# Nanobody substitutions against a response regulatory domain-containing protein

The target is a response regulatory domain-containing protein from Pseudomonadota.

Target sequence: MRVLIVEDEFLIAKLLEDVVENGGHEAIGPVSTVEQALAYAPRTDIALVDLNLSDGNSGQLLARRLIDRFGIDVIFVTGDPTSVQQGFDGALAVVNKPFRDEEITGALTLALDKRSRSVARRVAP

Starting nanobody, numbered sequentially rather than by an antibody scheme: QLQLVESGGGLVQAGGSMRLSCAASRNIEDALFGWHRQAPGKQRELVAKILENLTLYADSVKGRFTISRDNTKNTVYLQMNSLKVEDTAVYYCAALLSMSEPMYWGQGTQVTVSS

Here is the predicted structure of the unmutated complex.
Amino acid sequence: MRVLIVEDEFLIAKLLEDVVENGGHEAIGPVSTVEQALAYAPRTDIALVDLNLSDGNSGQLLARRLIDRFGIDVIFVTGDPTSVQQGFDGALAVVNKPFRDEEITGALTLALDKRSRSVARRVAP
Amino acid sequence: QLQLVESGGGLVQAGGSMRLSCAASRNIEDALFGWHRQAPGKQRELVAKILENLTLYADSVKGRFTISRDNTKNTVYLQMNSLKVEDTAVYYCAALLSMSEPMYWGQGTQVTVSS
């Protein structure tokens, strides 16, 4: 899958890039602003989105546009999940910081497994 | 400027164990630290990374290698168990501290695994 990373903490963004690539996916970005993320949206299958971004905007605005306009799945990766306490319609999951790499790869594997199960049904022995 | 010094390499028989150390010249608690290796005639490859208590391993070493850190000694370790001949390489430690600094590399330490 093509996985967009939206994260403003440089070292965490670099590690997320490595986690995504090591999981067999293509990392896109990383980017730290809503505008940068939207530029990648046409080429994105799924996004890892921090709720608090460096442009003073929230990841909620970005996630709403990614889901509604582009049909992109969103996983929130955030140290402050309180802004999604009401839930967030269309989001796949919320992963709290500090995260375990298995939480990221688990969420991506679940999304990939759903796609792979579709493909596997086409190719029955 | 950050200096990284590897130690602990050498010759070991297949199935054996070895621990590499990387001593940093200053506090690296907040750094993204990594071990890489380069075998003769091959490209350098990732072995393991650590950021705080987050770890990542290359598939080829999962379950055999463990990266860890001792912040009181500014040292990062690579514990290598069940060594294979294919693990023979020069092992480099590396650190990334911030966007405004370059990647820092150690000079490397040779690990040779004999059958």

All structures and binding effects here are computed predictions, untested by experiment.

## The binder loops facing target Leu11 and Leu15

In the starting binder, Ala31 in CDR1 grazes target Leu11, while Leu51 in CDR2 rests against target Leu11, Ile12 and Leu15. Is changing both alanine 31 and leucine 51 to tryptophan likely to harm binding?

Yes, it is likely very harmful, and no reliable bound arrangement emerges. Two large rings may crowd this hydrophobic patch, though neither can be blamed separately. The starting design remains the running best.

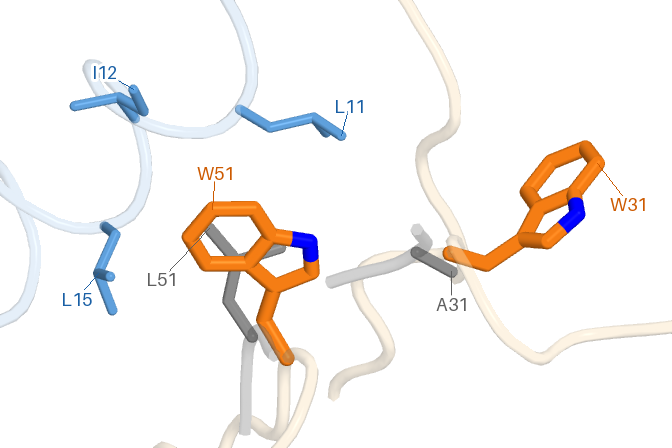
Leucine 51 to tryptophan and alanine 31 to tryptophan, with old side chains in gray, new ones in orange, and target Leu11, Ile12 and Leu15 in blue. Each close-up shows one of several predicted models, with close polar atoms joined by dashes; only those that persist from model to model count as bonds in the text.

Binder Leu54, in CDR2, lies against target Leu15 and Phe99. Would you expect leucine 54 to glycine to help the binder engage the target?

No, it should greatly hinder engagement, and the modeled binder finds no convincing position. Glycine removes the side chain covering these nonpolar residues and probably loosens the loop too. Leu54 stays.

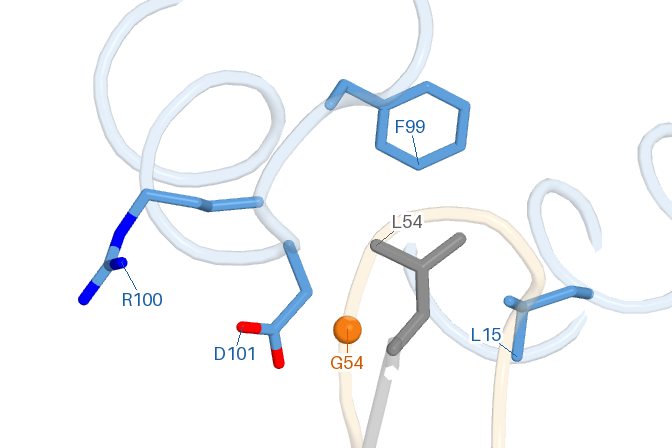
Leucine 54 to glycine, laid onto the earlier design's pose, with target Leu15, Phe99, Arg100 and Asp101.

Binder Phe33 in CDR1, Asn53 in CDR2 and Ser100 in CDR3 have no lasting contact with the target. Is combining phenylalanine 33 to leucine, asparagine 53 to aspartate and serine 100 to glutamate harmful or helpful to the complex?

It is predicted to be helpful, and all three substitutions enter the running best. Asp53 now brushes target Pro98, while Leu33 and Glu100 still make no consistent contact. So light a touch does not explain the gain, which cannot be assigned to any one substitution.

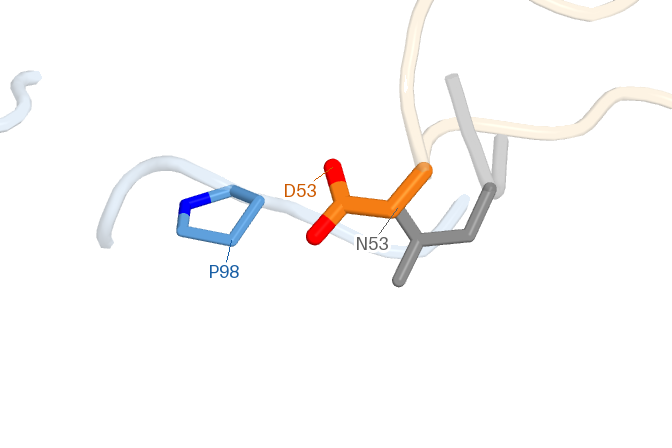
Asparagine 53 to aspartate, beside target Pro98.

## Binder position 56 and the surrounding loops

Binder Leu56, in CDR2, nestles among target Leu15, Asp18, Val19, Asn22 and Asp101, and Met99 in CDR3 meets target Phe10. What is the expected effect of leucine 56 to arginine with methionine 99 to glycine?

The pair is expected to diminish binding sharply and is dropped. The complex cannot be modeled with confidence. Arginine may be too long and charged for leucine's site, and glycine has no side chain to offer target Phe10; either could be responsible.

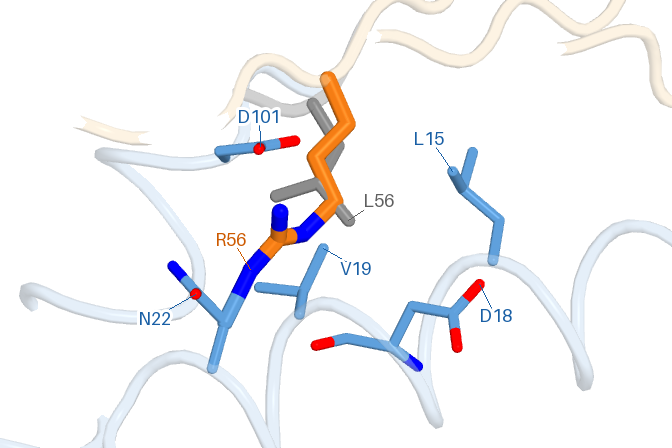
Leucine 56 to arginine, among target Leu15, Asp18, Val19, Asn22 and Asp101.

Binder Ala31 only just reaches target Leu11, and Ala58 in CDR2 skims target Asn22. Is a candidate with alanine 31 to threonine and alanine 58 to valine a stronger binder?

No, it is predicted to bind about as well, so the running best is unchanged. Both new residues keep the same faint contacts, while binder Leu51 loses its contact with target Leu15. These peripheral positions seem to accept slightly larger side chains.

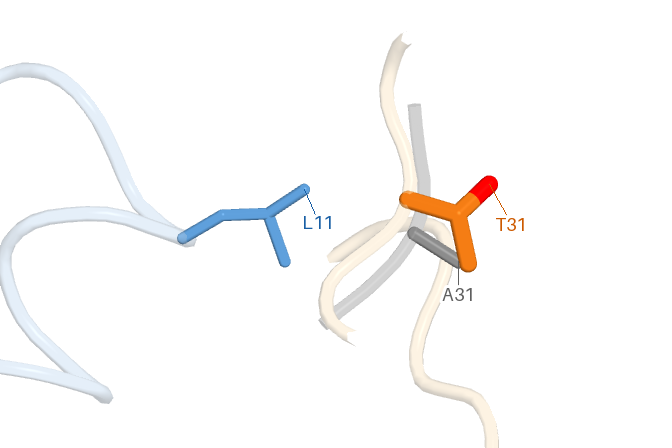
Alanine 31 to threonine, beside target Leu11.

Binder Leu56 contacts target Leu15, Val19 and their polar neighbors, while Ser98 in CDR3 lightly touches target Phe10 and Leu11. Is leucine 56 to histidine with serine 98 to tryptophan likely to be harmful?

Yes, the predicted harm is large, and neither substitution is kept. With no dependable model of the complex, the cause is uncertain. Histidine's polar ring may fit poorly in place of leucine, or tryptophan may lack room.

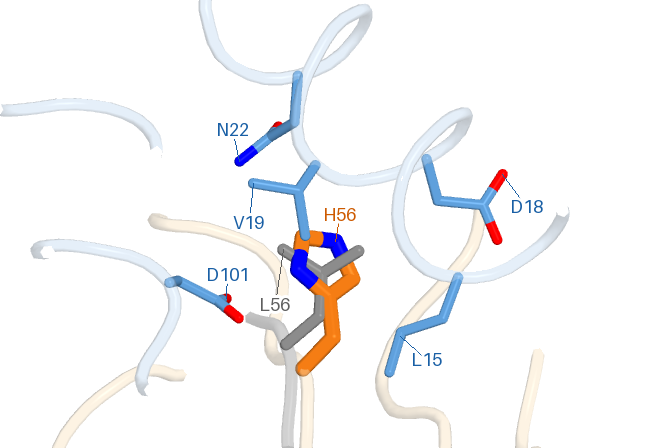
Leucine 56 to histidine, with target Leu15, Asp18, Val19, Asn22 and Asp101.

Binder Leu51 covers target Leu11, Ile12 and Leu15, and Leu56 continues along that helix toward target Asn22. Would you expect leucine 51 to valine with leucine 56 to tyrosine to help engagement?

No, it should hinder engagement severely, and both leucines stay. The binder can no longer be placed reliably. Shortening one side chain while enlarging the other plausibly spoils the match to the helix.

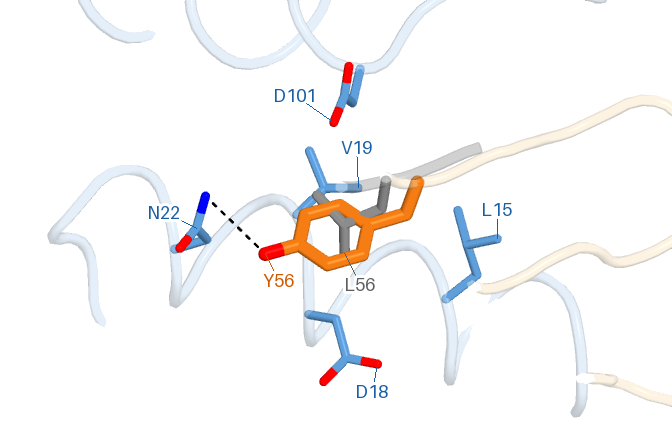
Leucine 56 to tyrosine, with target Leu15, Asp18, Val19, Asn22 and Asp101.

## The target's Pro98 loop and Asp18

Binder Ala31 sits at the edge of target Leu11, and Leu54 in the running best touches target Leu15, Pro98 and Phe99. Is alanine 31 to lysine with leucine 54 to glutamine harmful or helpful to the complex?

It is predicted to be very helpful, and this candidate becomes the running best. Lys31 still only grazes target Leu11, while Gln54 keeps target Pro98 and Phe99 but leaves Leu15. The backbone of binder Thr55 now forms hydrogen bonds with the backbones of target Phe99 and Asp101. Meanwhile, binder Leu32 loses target Lys14, and framework Lys62 loses its salt bridge to target Glu102.

Closer backbone pairing probably outweighs those losses, although neither substitution is tested alone.

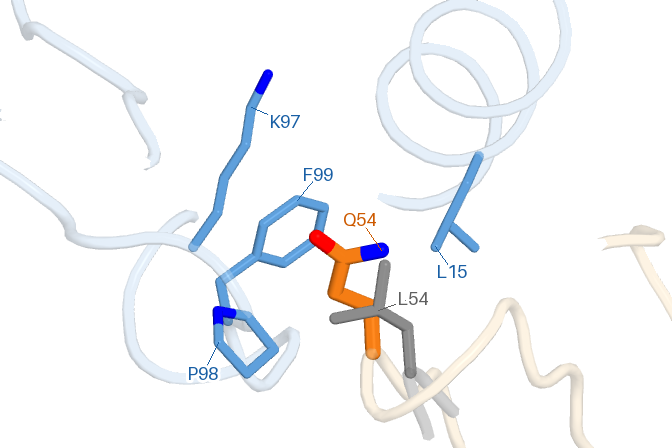
Leucine 54 to glutamine, near target Leu15, Lys97, Pro98 and Phe99.

Binder Lys49, in CDR2, leans on target Asp18 and forms a salt bridge with it, while Gln54 lies against target Pro98 and Phe99. What effect is expected from lysine 49 to asparagine with glutamine 54 to tyrosine?

Binding is expected to fall greatly, so the pair is set aside. Asn49 offers target Asp18 a hydrogen bond in place of the salt bridge, and Tyr54 touches target Leu15, Pro98 and Phe99. Binder Thr55 loses its backbone hydrogen bonds.

Elsewhere, binder Leu32 shifts from target Leu15 to Lys14, binder Leu46 meets target Asp18, and binder Lys62 regains target Glu102. These contacts apparently cannot replace the Asp18 charge pair and the backbone pairing.

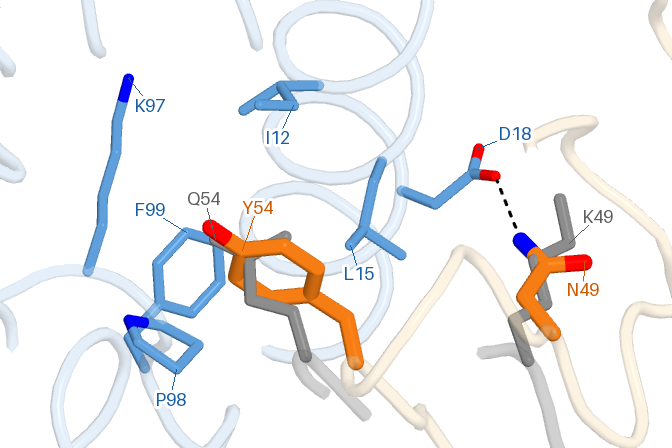
Glutamine 54 to tyrosine and lysine 49 to asparagine, with target Ile12, Leu15, Asp18, Pro98 and Phe99.

Binder Gln54 still rests on target Pro98 and Phe99. Does glutamine 54 to methionine, on its own, make a stronger binder?

Yes, it is predicted to be stronger, and it becomes the running best. Met54 keeps both contacts and also reaches target Ile12. Methionine is flexible like glutamine but nonpolar, which probably suits this hydrophobic spot between helix and loop.

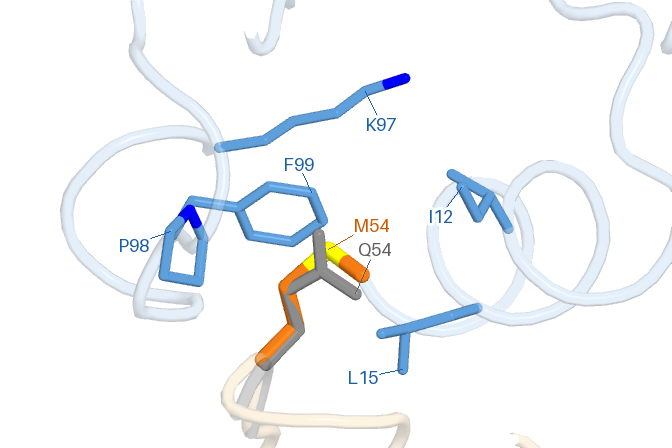
Glutamine 54 to methionine, with target Ile12, Leu15, Lys97, Pro98 and Phe99.

Binder Lys49 holds the salt bridge to target Asp18. Is lysine 49 to histidine likely to harm binding?

Yes, it is likely very harmful, and no trustworthy complex results. Histidine is shorter and mostly uncharged at neutral pH, so it probably cannot sustain the bridge. That reading also fits the earlier candidate carrying asparagine here. Lys49 stays.

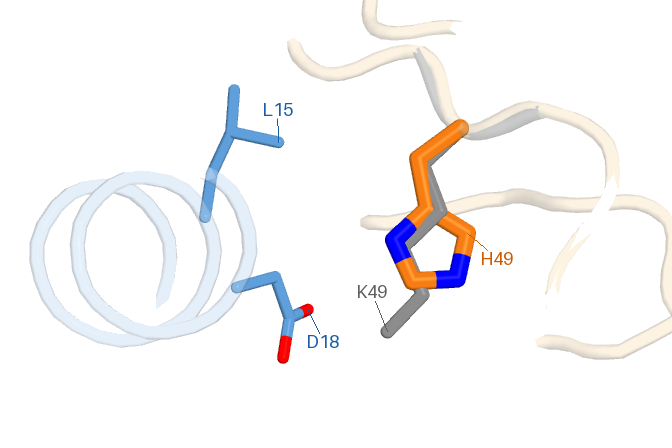
Lysine 49 to histidine, laid onto the earlier design's pose, beside target Leu15 and Asp18.

## The CDR2 backbone, CDR3 and CDR1

Binder Thr55 pairs its backbone with target Phe99 and Asp101. In CDR3, Leu96 contacts target Phe10, Leu11 and Lys14, and binder Leu97 brushes target Leu11. Would you expect threonine 55 to serine, leucine 96 to alanine and leucine 97 to phenylalanine together to help engagement?

No, they should hinder it, and none is carried forward. Ser55 loses the backbone bonds and only skims target Phe99, Arg100 and Asp101. Ala96 retains just target Lys14, which binder Leu32 now also touches, and Phe97 stays marginal. A looser CDR2 backbone, reduced hydrophobic cover from CDR3, or both could explain the decline.

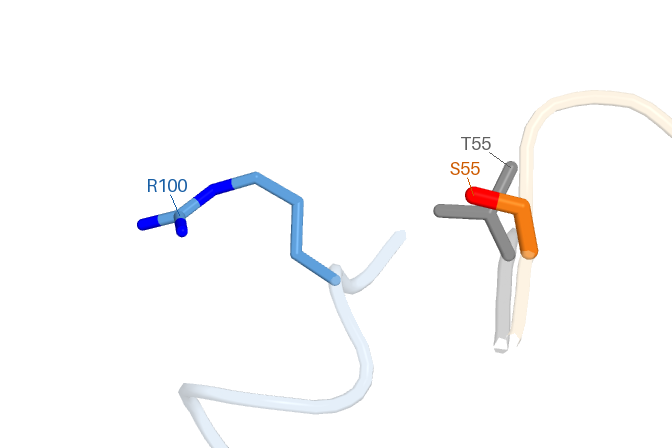
Threonine 55 to serine, beside target Arg100.

Binder Met103, in CDR3, makes no persistent contact with the target. Is methionine 103 to aspartate harmful or helpful to the complex?

Neither; the prediction is roughly neutral, and the running best keeps methionine. Asp103 also stays clear of the target, which probably explains why the added charge matters little.

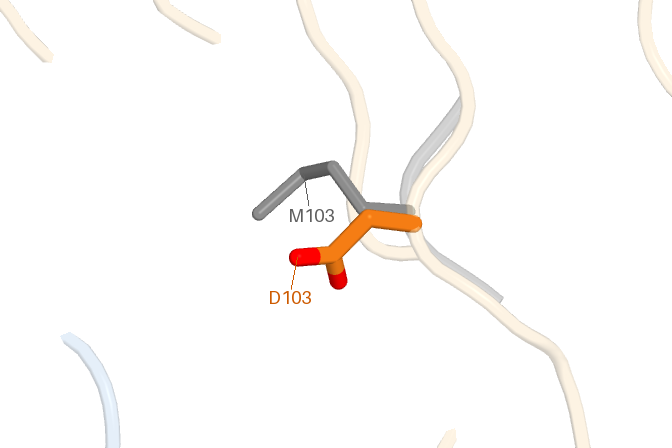
Methionine 103 to aspartate, with no target residue near enough to draw.

In CDR1, binder Lys31 grazes target Leu11, and binder Leu32 lies on target Leu15. What is the expected effect of lysine 31 to arginine with leucine 32 to aspartate?

Binding is expected to diminish greatly, with no well-defined complex, and the candidate is dropped. Placing a carboxylate against a nonpolar leucine is a plausible cause, though the arginine may contribute.

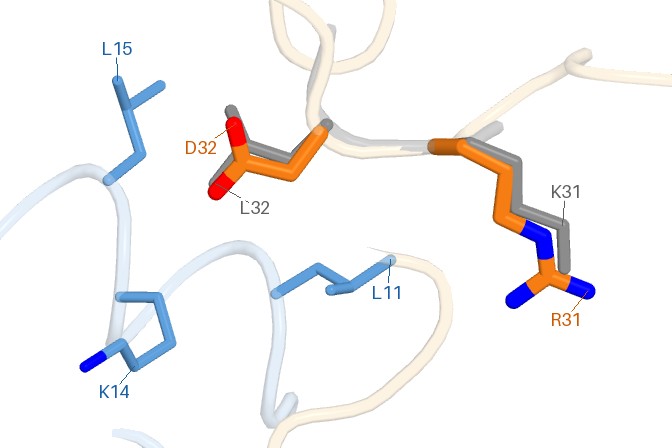
Leucine 32 to aspartate and lysine 31 to arginine, laid onto the earlier design's pose, with target Leu11, Lys14 and Leu15.

## The site beside target Val19 and Asn22

Binder Leu56 touches target Leu15, Asp18, Val19, Asn22 and Asp101. Does leucine 56 to phenylalanine give a stronger binder?

No, it is predicted to be weaker, and leucine stays. Phe56 keeps target Val19, Asn22 and Asp101 but loses Leu15 and Asp18, and binder Tyr57 loses its backbone hydrogen bond to target Asn22. Binder Leu32, Leu46 and Lys49 gain contacts with target Leu11, Asp18 and Leu15, respectively. The ring seems to nudge the binder into a less favorable position.

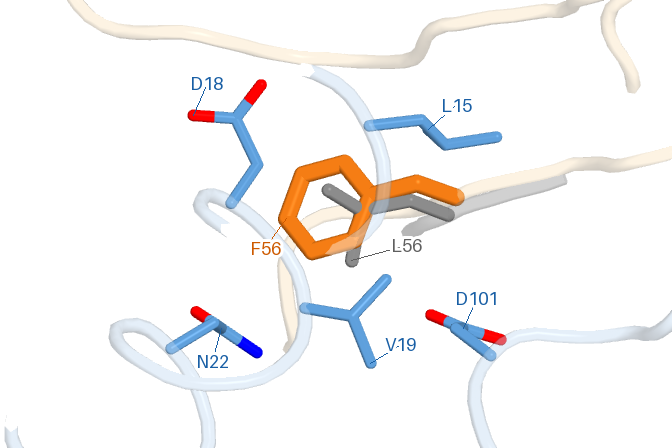
Leucine 56 to phenylalanine, among target Leu15, Asp18, Val19, Asn22 and Asp101.

With binder Leu56 in that same site, is leucine 56 to tyrosine alone likely to be harmful?

Yes, it is likely very harmful, and the running best stands. The contacts shift as they do with phenylalanine, and although Tyr56 adds its own hydrogen bond to target Asn22, the Tyr57 backbone bond is again lost. The ring probably fits poorly, and its hydroxyl may pay a cost for shedding water. Tyrosine could thus account for the earlier result when paired with valine 51.

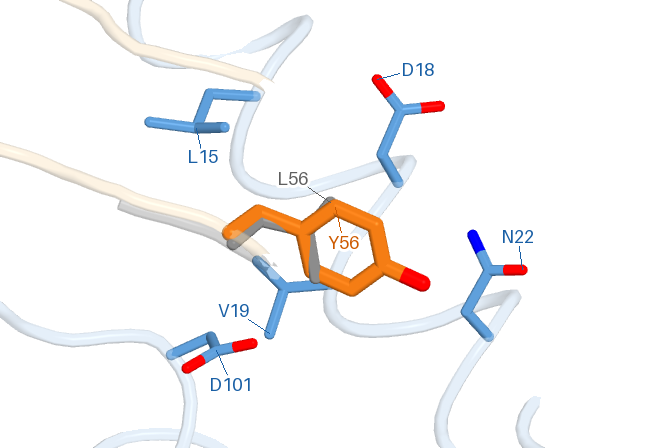
Leucine 56 to tyrosine, surrounded by target Leu15, Asp18, Val19, Asn22 and Asp101.

## The whole interface

The best design overall carries phenylalanine 33 to leucine, asparagine 53 to aspartate, serine 100 to glutamate, alanine 31 to lysine and, by way of glutamine, leucine 54 to methionine. It is predicted to bind far better than the start, and its interface is modeled with confidence.

Final sequence: QLQLVESGGGLVQAGGSMRLSCAASRNIEDKLLGWHRQAPGKQRELVAKILEDMTLYADSVKGRFTISRDNTKNTVYLQMNSLKVEDTAVYYCAALLSMEEPMYWGQGTQVTVSS

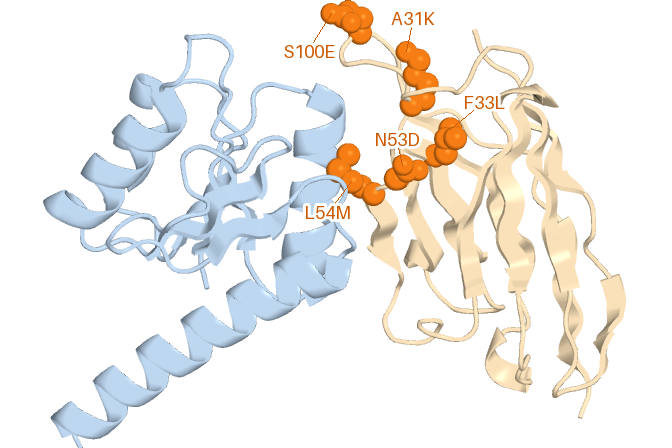
The whole final complex, with the target in pale blue, the binder in pale orange and side chains that differ from the start as orange spheres.

The predictions favor nonpolar cover for the target's helical face, from Phe10 to Val19, supplied by binder Leu32, Leu51, Leu56, Leu96 and Met99. At binder position 56, leucine fares better than either aromatic ring tested alone. At position 54, flexible methionine spans target Ile12, Pro98 and Phe99, with binder Asp53 also resting on Pro98.

Around that core, they favor lysine at binder position 49 to pair with target Asp18. They also favor a CDR2 shape that lets the Thr55 backbone bond to target Phe99 and Asp101, and the Tyr57 backbone to target Asn22 and Asp101. Binder Lys62 adds a salt bridge to target Asp101, while binder positions 58 and 103 appear tolerant of the substitutions tried.

In the binder, the predictions argue most directly against glycine at 54, histidine at 49, and phenylalanine or tyrosine at 56. With less certainty, because these substitutions come in combinations, they also discourage resizing Leu51, putting a charge at 32, and trimming Thr55, Leu96 or Met99.